Mutating a nanobody against a bacterial acetyltransferase

The starting design is a 113-residue nanobody, modelled lying across several strands and neighboring loops of its target, a putative acetyltransferase from Gammaproteobacteria. Every structure here is computed, and every effect on binding is a prediction rather than a measurement.

Target sequence: MYLLTNDEMAFGFIVGVGNTANRNKHCMSLVIGLLQAVTGQGFGKELVNKLEGWAISHGYSRLELTVMQHNERAKRLYESCGFEVEGLKRHSLVVDGEYVNELYMSKLLTA

Starting nanobody: DVQLVESGGGLVQPGGSLRLSCAASESIAGSNFMAWYRQGPGEQRELVAVIFSNGHELYADSVKGRFTISRDNAKNMVYLLMSNLRPEDTAVYYCNREDLYPWGQGTQVTVSS

Computed backbone of the complex, before any changes:
Amino acid sequence: MYLLTNDEMAFGFIVGVGNTANRNKHCMSLVIGLLQAVTGQGFGKELVNKLEGWAISHGYSRLELTVMQHNERAKRLYESCGFEVEGLKRHSLVVDGEYVNELYMSKLLTA
Amino acid sequence: DVQLVESGGGLVQPGGSLRLSCAASESIAGSNFMAWYRQGPGEQRELVAVIFSNGHELYADSVKGRFTISRDNAKNMVYLLMSNLRPEDTAVYYCNREDLYPWGQGTQVTVSS
Repeated sequence: MYLLTNDEMAFGFIVGVGNTANRNKHCMSLVIGLLQAVTGQGFGKELVNKLEGWAISHGYSRLELTVMQHNERAKRLYESCGFEVEGLKRHSLVVDGEYVNELYMSKLLTA
Repeated sequence: DVQLVESGGGLVQPGGSLRLSCAASESIAGSNFMAWYRQGPGEQRELVAVIFSNGHELYADSVKGRFTISRDNAKNMVYLLMSNLRPEDTAVYYCNREDLYPWGQGTQVTVSS
């Protein structure tokens, strides 16, 4: 597990989780925890861009994440960073007693 | 529906220690991380510490070296061991995962002489 965080952790964090197998060591999964109070101020985009730069310099060529289907703010953030939706992860969560879908999103990196 | 109950807060003198507990009503073993947050008087809620499913830990700079986060997946518990407490640590403390679960009532920590 490879971890990258920012100096402004009080507002949230971004972490890249790498892989060790030859077949998927080029992929990094993102774990992102942003507090709602800081959304819409460009902070999230700065975190994603910083992690992307690190990933490129360390030989990664694909970033991937999941996001709740109805989280439009997060989806727009990732799209603004060049992520694309790749699929629907059906009923992957239970929130307040109801099934919730997630979107698979990814970005292919160019060195 | 995961319910989170924070406990272990209280009044403590500067330099003292407290251990906070967070009890989850359902398994949290599937969560890729759990975190402690805090909200001081008139302040926005802020991230304090994160523990990942692989055991790695992250800390806000203001608490590094003083706080330790841990989890017990078998008991559905998350803990925050707080040492060398300062007046600026006074806040209501909450556990969660990025607003994934409903917020609990939190546990008040007051550091005052």

Residues are numbered sequentially along each chain, not by an antibody scheme. The nanobody's Phe33 in CDR1, Leu47 in the framework, and Val50, Phe52 and Leu58 in CDR2 all gather around target Phe13, which sits on a strand. Binder Leu47 also makes a backbone-to-backbone hydrogen bond with target Ala10, while binder Tyr37 rests on target Leu35. The nanobody's N-terminus reaches the target loop holding Asp96 and Gly97. Each variant is built on and compared with the best design so far, called the template.

Is predicted binding lost with Phe33Asn and Leu100Ala?

Result: Yes, predicted binding declines, and the template stays. Phe33 lies against target Phe13 and Val31, whereas Leu100 in CDR3 only grazes target Met68 and Val95. The variant cannot be placed reliably. A small polar asparagine is probably a poor cover for that greasy patch, though either mutation could contribute.

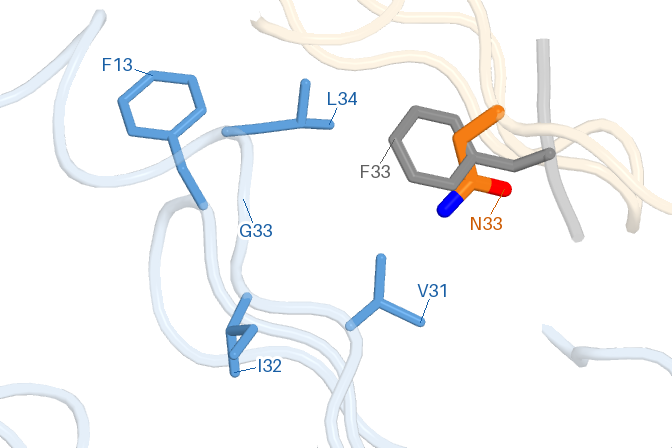
Phe33Asn beside target Phe13, Val31 and Gly33, with the old side chain gray, the new one orange and target residues blue. In every panel, a dashed line is a polar contact in that particular model; the text goes by what most predictions agree on, which may be fewer bonds.

Are Asp99Gln and Pro102Lys expected to increase the nanobody's affinity?

Result: No; a decrease is expected, and neither is kept. In CDR3, Asp99 just brushes target Gln36, and Pro102 has no lasting contact. The variant has no dependable pose, and these sparse contacts do not explain why. Losing the rigid proline might alter the loop's shape.

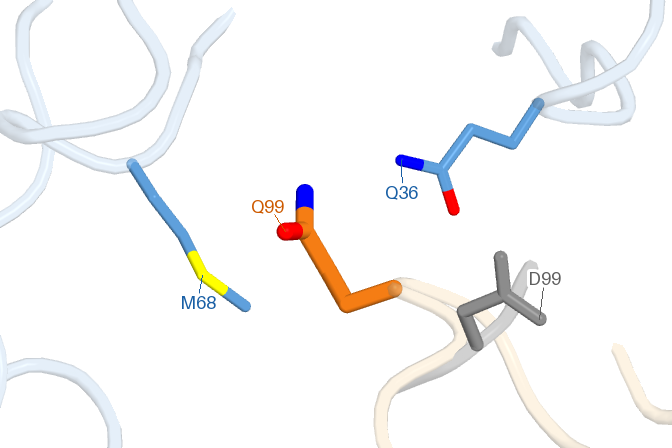
Asp99Gln near target Gln36 and Met68, with the variant laid onto the template's pose.

Do Asn32Phe and Tyr59Trp weaken or strengthen modelled binding?

Result: They weaken it in the model, so both are dropped. Asn32 in CDR1 skims target Val31, and Tyr59 in CDR2 skims target Met9. With larger aromatic groups at both positions, the nanobody's placement becomes uncertain. The extra bulk may be hard to accommodate at one or both.

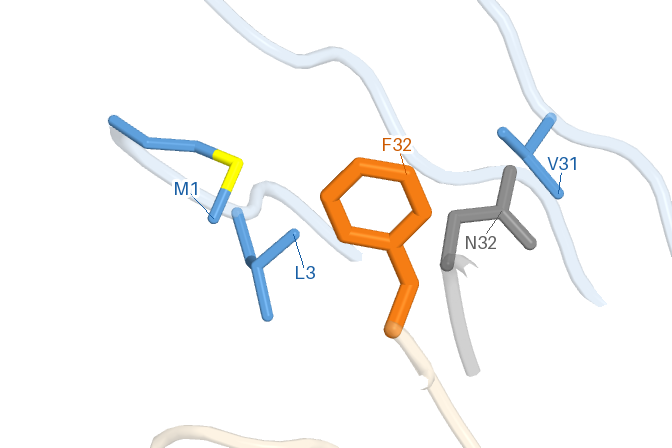
Asn32Phe with target Met1, Leu3 and Val31.

Is binding predicted to suffer with Asn32Lys and Tyr59Leu?

Result: No, a gain is predicted, and this variant becomes the template. Where asparagine hardly reached target Val31, Lys32 hydrogen-bonds to the backbone and side chain of target Thr66 and forms a salt bridge with target Glu102. Leu59 stays as marginal to target Met9 as the tyrosine was. Target Gly33 now meets binder Phe33 instead of Glu98. The lysine, long enough to carry a positive charge to polar partners, is the likelier source of the gain, but the mutations arrive together.

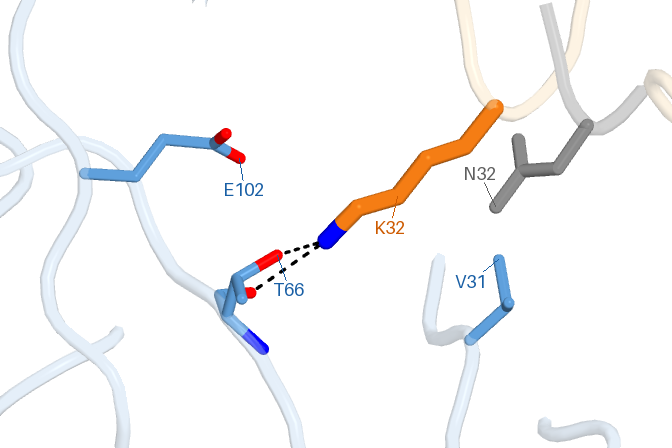
Asn32Lys with target Val31, Thr66 and Glu102.

Should we expect higher affinity from Phe33Tyr and Phe52Leu?

Result: Yes, an increase is expected, and both join the template. Tyr33 keeps the ring's contacts with target Phe13, Val31 and Gly33. Phe52 touched target Phe13, Val15 and Val31, while Leu52 holds only Val15. Other binder residues gain packing, however: Leu47 on target Gly12, His56 on target Leu3, and Leu58 on target Val15. The smaller leucine may let its neighbors settle closer, although the tyrosine's share cannot be separated.

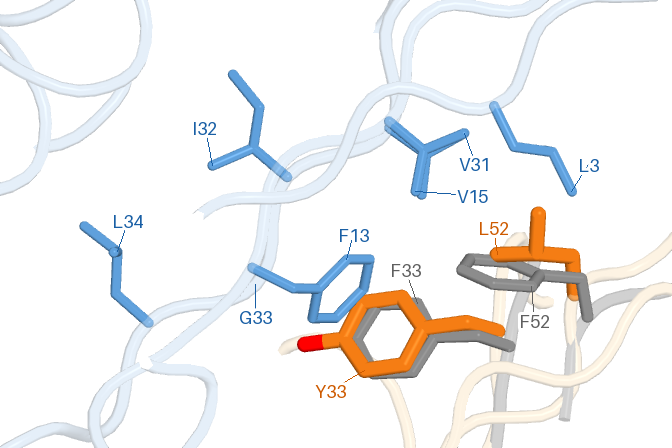
Phe33Tyr and Phe52Leu among target Leu3, Phe13, Val15, Val31 and Gly33.

Do Gly30Ser and Tyr101Asp weaken or strengthen predicted binding?

Result: Neither; the prediction is about steady, and the template is unchanged. Serine, like glycine, only grazes target Leu93 from CDR1, and neither side chain at CDR3 position 101 holds a contact. Binder His56 slips off target Leu3 and binder Leu58 off target Thr5, at little apparent cost.

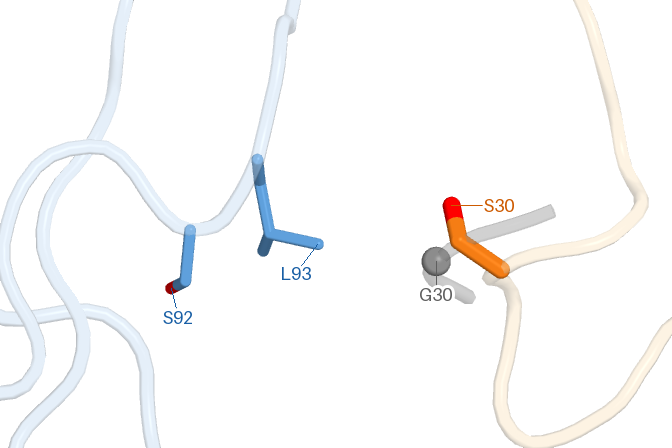
Gly30Ser near target Ser92 and Leu93.

Is modelled binding lost with Tyr33Met and Arg97Gln?

Result: Yes, modelled binding falls sharply, and the pair is discarded. Tyr33 covers target Phe13, Val31 and Gly33, while Arg97 in CDR3 has no stable partner on the target. The variant gives no trustworthy pose. Methionine is hydrophobic but flexible, so this patch may need a flat ring, though an indirect effect from position 97 is also possible.

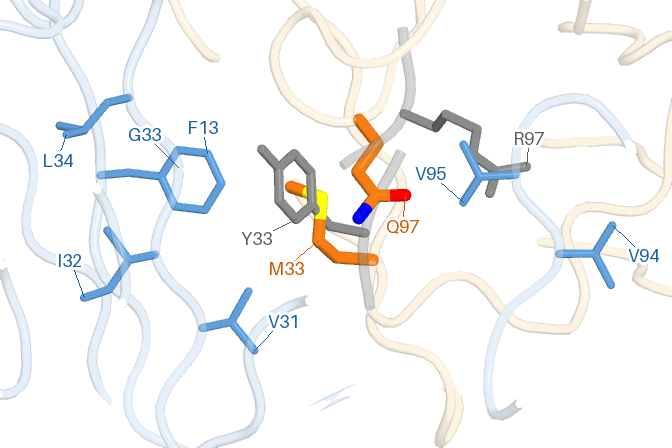
Tyr33Met and Arg97Gln with target Phe13, Val31, Gly33, Val94 and Val95.

Are Glu98Asp and Tyr101Leu expected to raise affinity?

Result: No; little change is expected, and the template stands. Neither CDR3 position engages the target consistently, before or after, which fits the flat outcome. Binder Val2 picks up a contact with target Asp96 without a clear benefit.

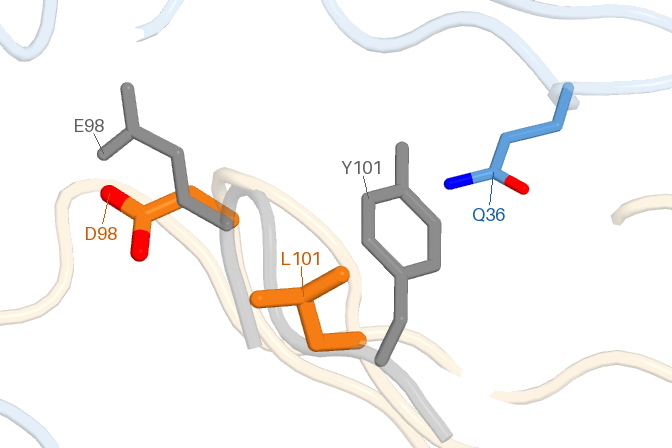
Glu98Asp and Tyr101Leu with target Gln36.

Do Tyr33Trp and Tyr101Glu weaken or strengthen computed binding?

Result: Computed binding weakens, and neither is carried forward. Trp33 meets the same target Phe13, Val31 and Gly33 as tyrosine, and position 101 stays out of steady contact. But the framework's Glu46 and Leu47 both come away from target Ala10, breaking the backbone hydrogen bond made by Leu47. The larger ring may be nudging the nanobody out of its seat.

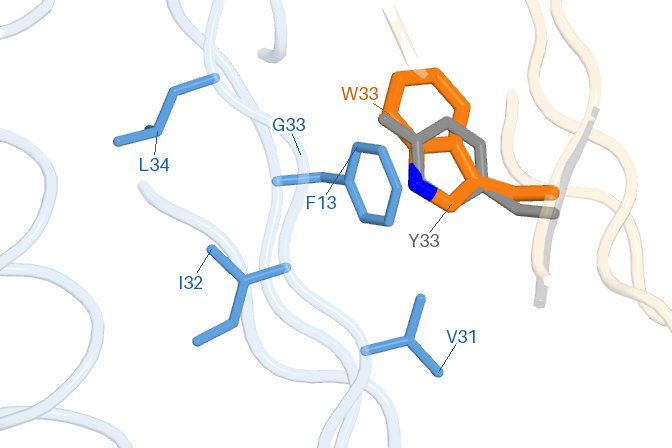
Tyr33Trp beside target Phe13 and the stretch from Val31 to Leu34.

Is binding predicted to drop with Leu52Gly and Asn54Gly?

Result: Yes, a large drop is predicted, so the template stays. In CDR2, Leu52 rests on target Val15 and Asn54 on target Met1. With two glycines, no reliable arrangement emerges. Removing the side chains probably costs packing and leaves the loop floppier.

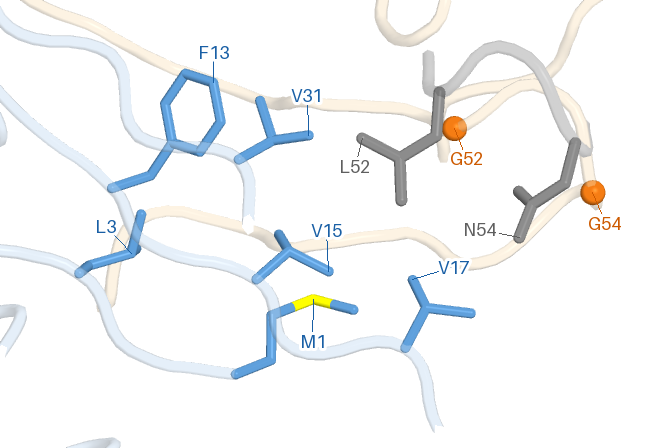
Leu52Gly and Asn54Gly with target Met1, Leu3, Phe13, Val15 and Val17.

Are Val50Trp and Arg97Glu expected to increase affinity?

Result: No; a large decrease is expected, and both are set aside. Val50 nestles against target Met9 and Phe13, and Arg97 makes no persistent contact. The variant cannot be positioned with confidence. Tryptophan may be too big for a valine's place in the middle of the interface, and the charge reversal could also disturb CDR3.

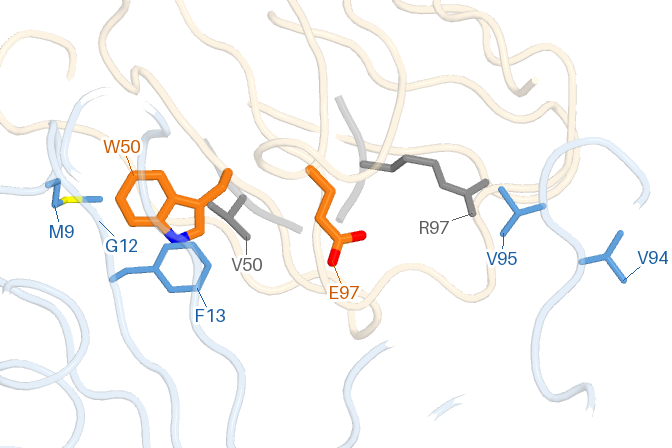
Val50Trp and Arg97Glu with target Met9, Gly12, Phe13, Val94 and Val95.

Do Asn54Gln and Leu58Val loosen or tighten predicted binding?

Result: Neither; predicted binding holds roughly level, and the template is retained. Gln54 only brushes target Met1, where asparagine sat against it. The shorter Val58 keeps target Thr5 and Met9 but no longer reaches target Phe13 or Val15, so those particular contacts appear dispensable.

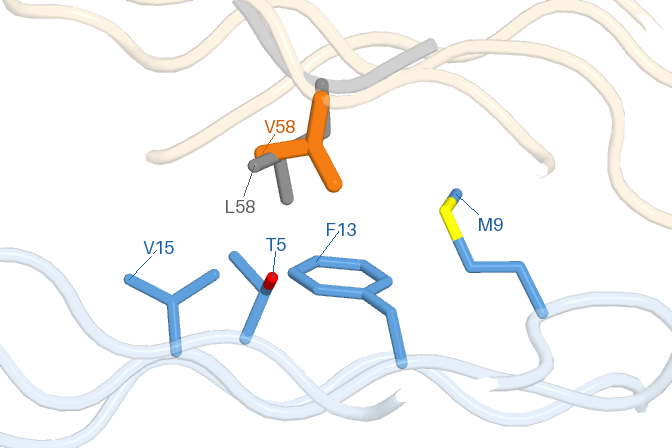
Leu58Val with target Thr5, Met9, Phe13 and Val15.

Is computed binding lost with Lys32Asn and Tyr101Gly?

Result: Yes, computed binding declines, and the template keeps its lysine. Going back to asparagine removes the hydrogen bonds to target Thr66, leaving faint contact with that residue and target Val31. Position 101 has no firm contact either way and has accepted other substitutions, which points to the missing lysine, though glycine could also loosen CDR3.

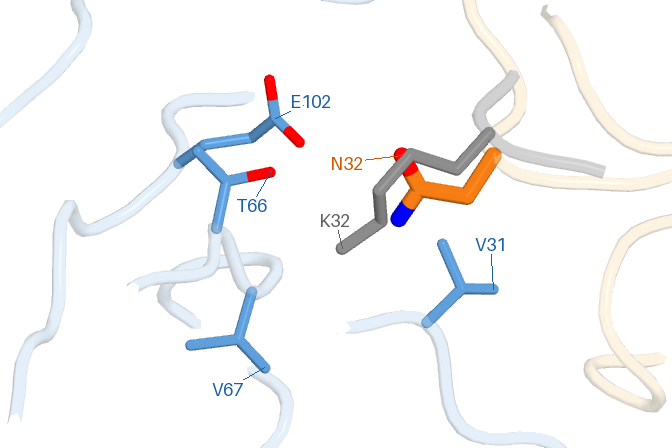
Lys32Asn with target Val31, Thr66, Val67 and Glu102.

Should Asn54Trp and Arg97Ile be expected to improve affinity?

Result: Yes, an increase is expected, and this is the new template. Asn54 lay against target Met1, whereas Trp54 spreads over target Leu3 and Val17, hydrophobic strand residues well suited to a broad ring. Binder Leu52 adds target Phe13 and binder Tyr101 meets target Val95, while binder His56 leaves target Met1. Ile97, like the arginine, makes no lasting contact. The tryptophan offers the more direct explanation, but isoleucine may help by repositioning CDR3.

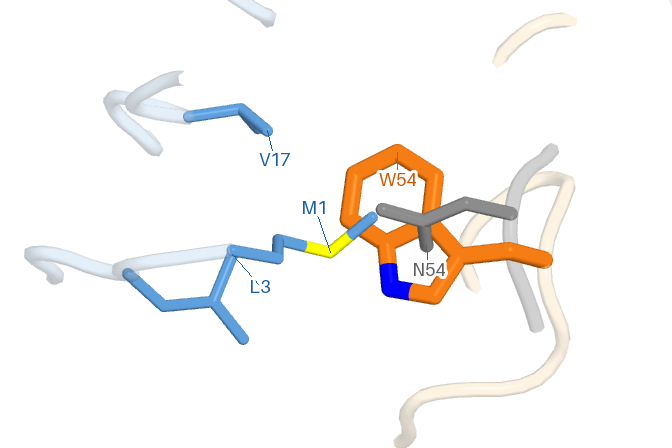
Asn54Trp with target Met1, Leu3 and Val17.

Do Glu26Asn and Lys32Ile weaken or strengthen modelled binding?

Result: They weaken modelled binding greatly and are not kept. Glu26 in CDR1 hydrogen-bonds to the backbone of target Asp96 and Gly97, but the shorter Asn26 scarcely reaches Asp96. Ile32 leans on target Val31, giving up the hydrogen bonds to target Thr66 and the salt bridge to target Glu102. Binder Tyr101 also loses target Val95. A little hydrophobic packing apparently cannot replace these polar anchors.

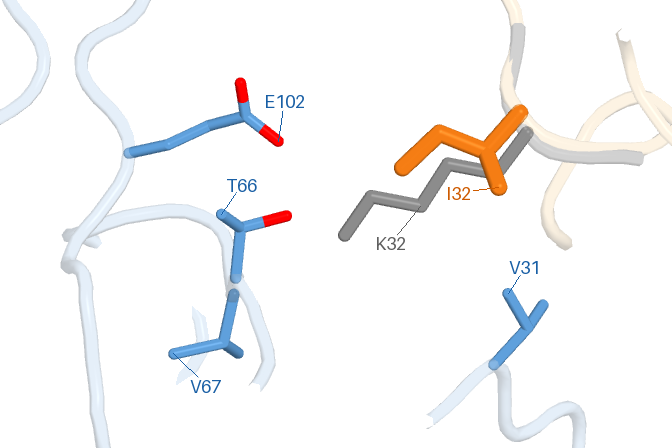
Lys32Ile with target Val31, Thr66, Val67 and Glu102.

Is predicted binding lost with Tyr33Trp and His56Phe?

Result: Yes, a decline is predicted, and the template stays. Trp33 adds target Val31 to the Phe13 and Gly33 that tyrosine touches in this template. In CDR2, Phe56 gives up the histidine's contact with target Leu3. That contact has been lost before at little cost, which casts suspicion on the tryptophan without isolating it.

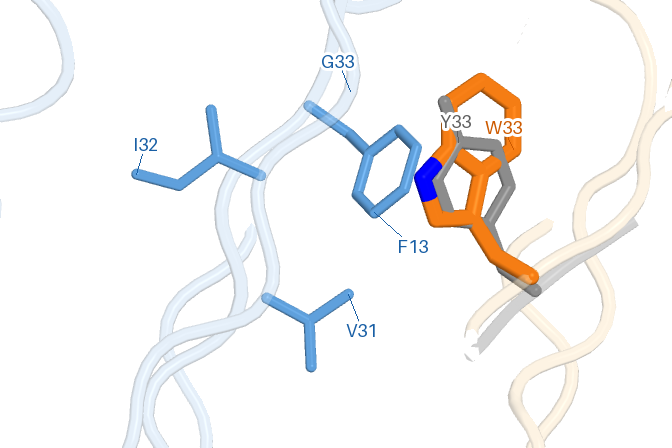
Tyr33Trp with target Phe13, Val31, Ile32 and Gly33.

Are Tyr33Trp and Leu52Ile expected to increase affinity?

Result: No; a steep decrease is expected, and neither is adopted. Trp33 again adds target Val31, and Ile52 keeps leucine's partners, target Phe13 and Val15. Binder Val50 gains target Met9, while binder Tyr101 loses target Val95. These contacts do not explain so large a fall. Perhaps a bulky ring and a beta-branched side chain fit awkwardly together around target Phe13.

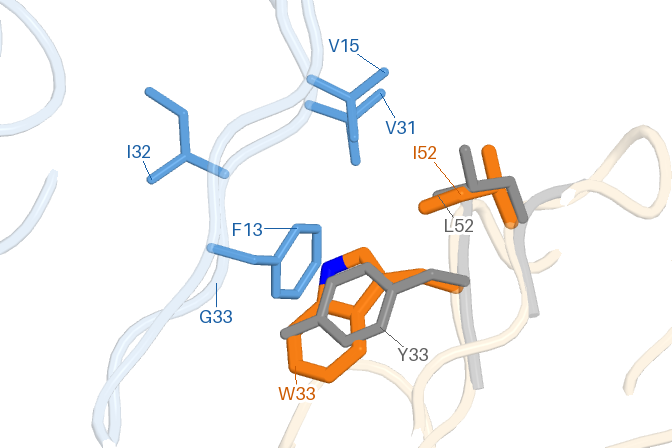
Tyr33Trp and Leu52Ile with target Phe13, Val15, Val31 and Gly33.

The best design overall is the template carrying Asn32Lys, Phe33Tyr, Phe52Leu, Asn54Trp, Tyr59Leu and Arg97Ile. It is predicted to bind far better than the starting nanobody, with moderate confidence in the modelled interface.

Final nanobody: DVQLVESGGGLVQPGGSLRLSCAASESIAGSKYMAWYRQGPGEQRELVAVILSWGHELLADSVKGRFTISRDNAKNMVYLLMSNLRPEDTAVYYCNIEDLYPWGQGTQVTVSS

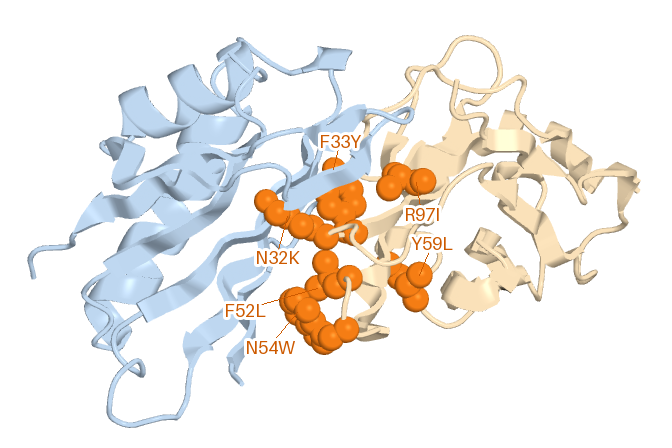
The whole final complex, with the target pale blue, the nanobody pale orange and side chains that differ from the start shown as orange spheres.

The predictions favor a closely fitted hydrophobic surface around target Phe13. On the binder, that means a single aromatic ring at position 33, with tyrosine in the best design, alongside Leu47, a compact Val50 and Leu52. Position 58 appears to accept leucine or valine. A large ring finds room at position 54, where tryptophan extends the patch onto target Leu3 and Val17.

They also favor polar anchors beyond that patch: a long, positive Lys32 for target Thr66 and Glu102, Glu26 for the backbone of target Asp96 and Gly97, and the backbone hydrogen bond from Leu47 to target Ala10. In the final model, binder Leu100 and Tyr101 add packing around target Val95.

The predictions argue against tryptophan or a nonaromatic residue at binder position 33, bulk at 50, paired glycines at 52 and 54, and short or hydrophobic replacements for Lys32. Because the mutations come in pairs, each preference is an inference, best supported at positions 32 and 33, where several variants agree.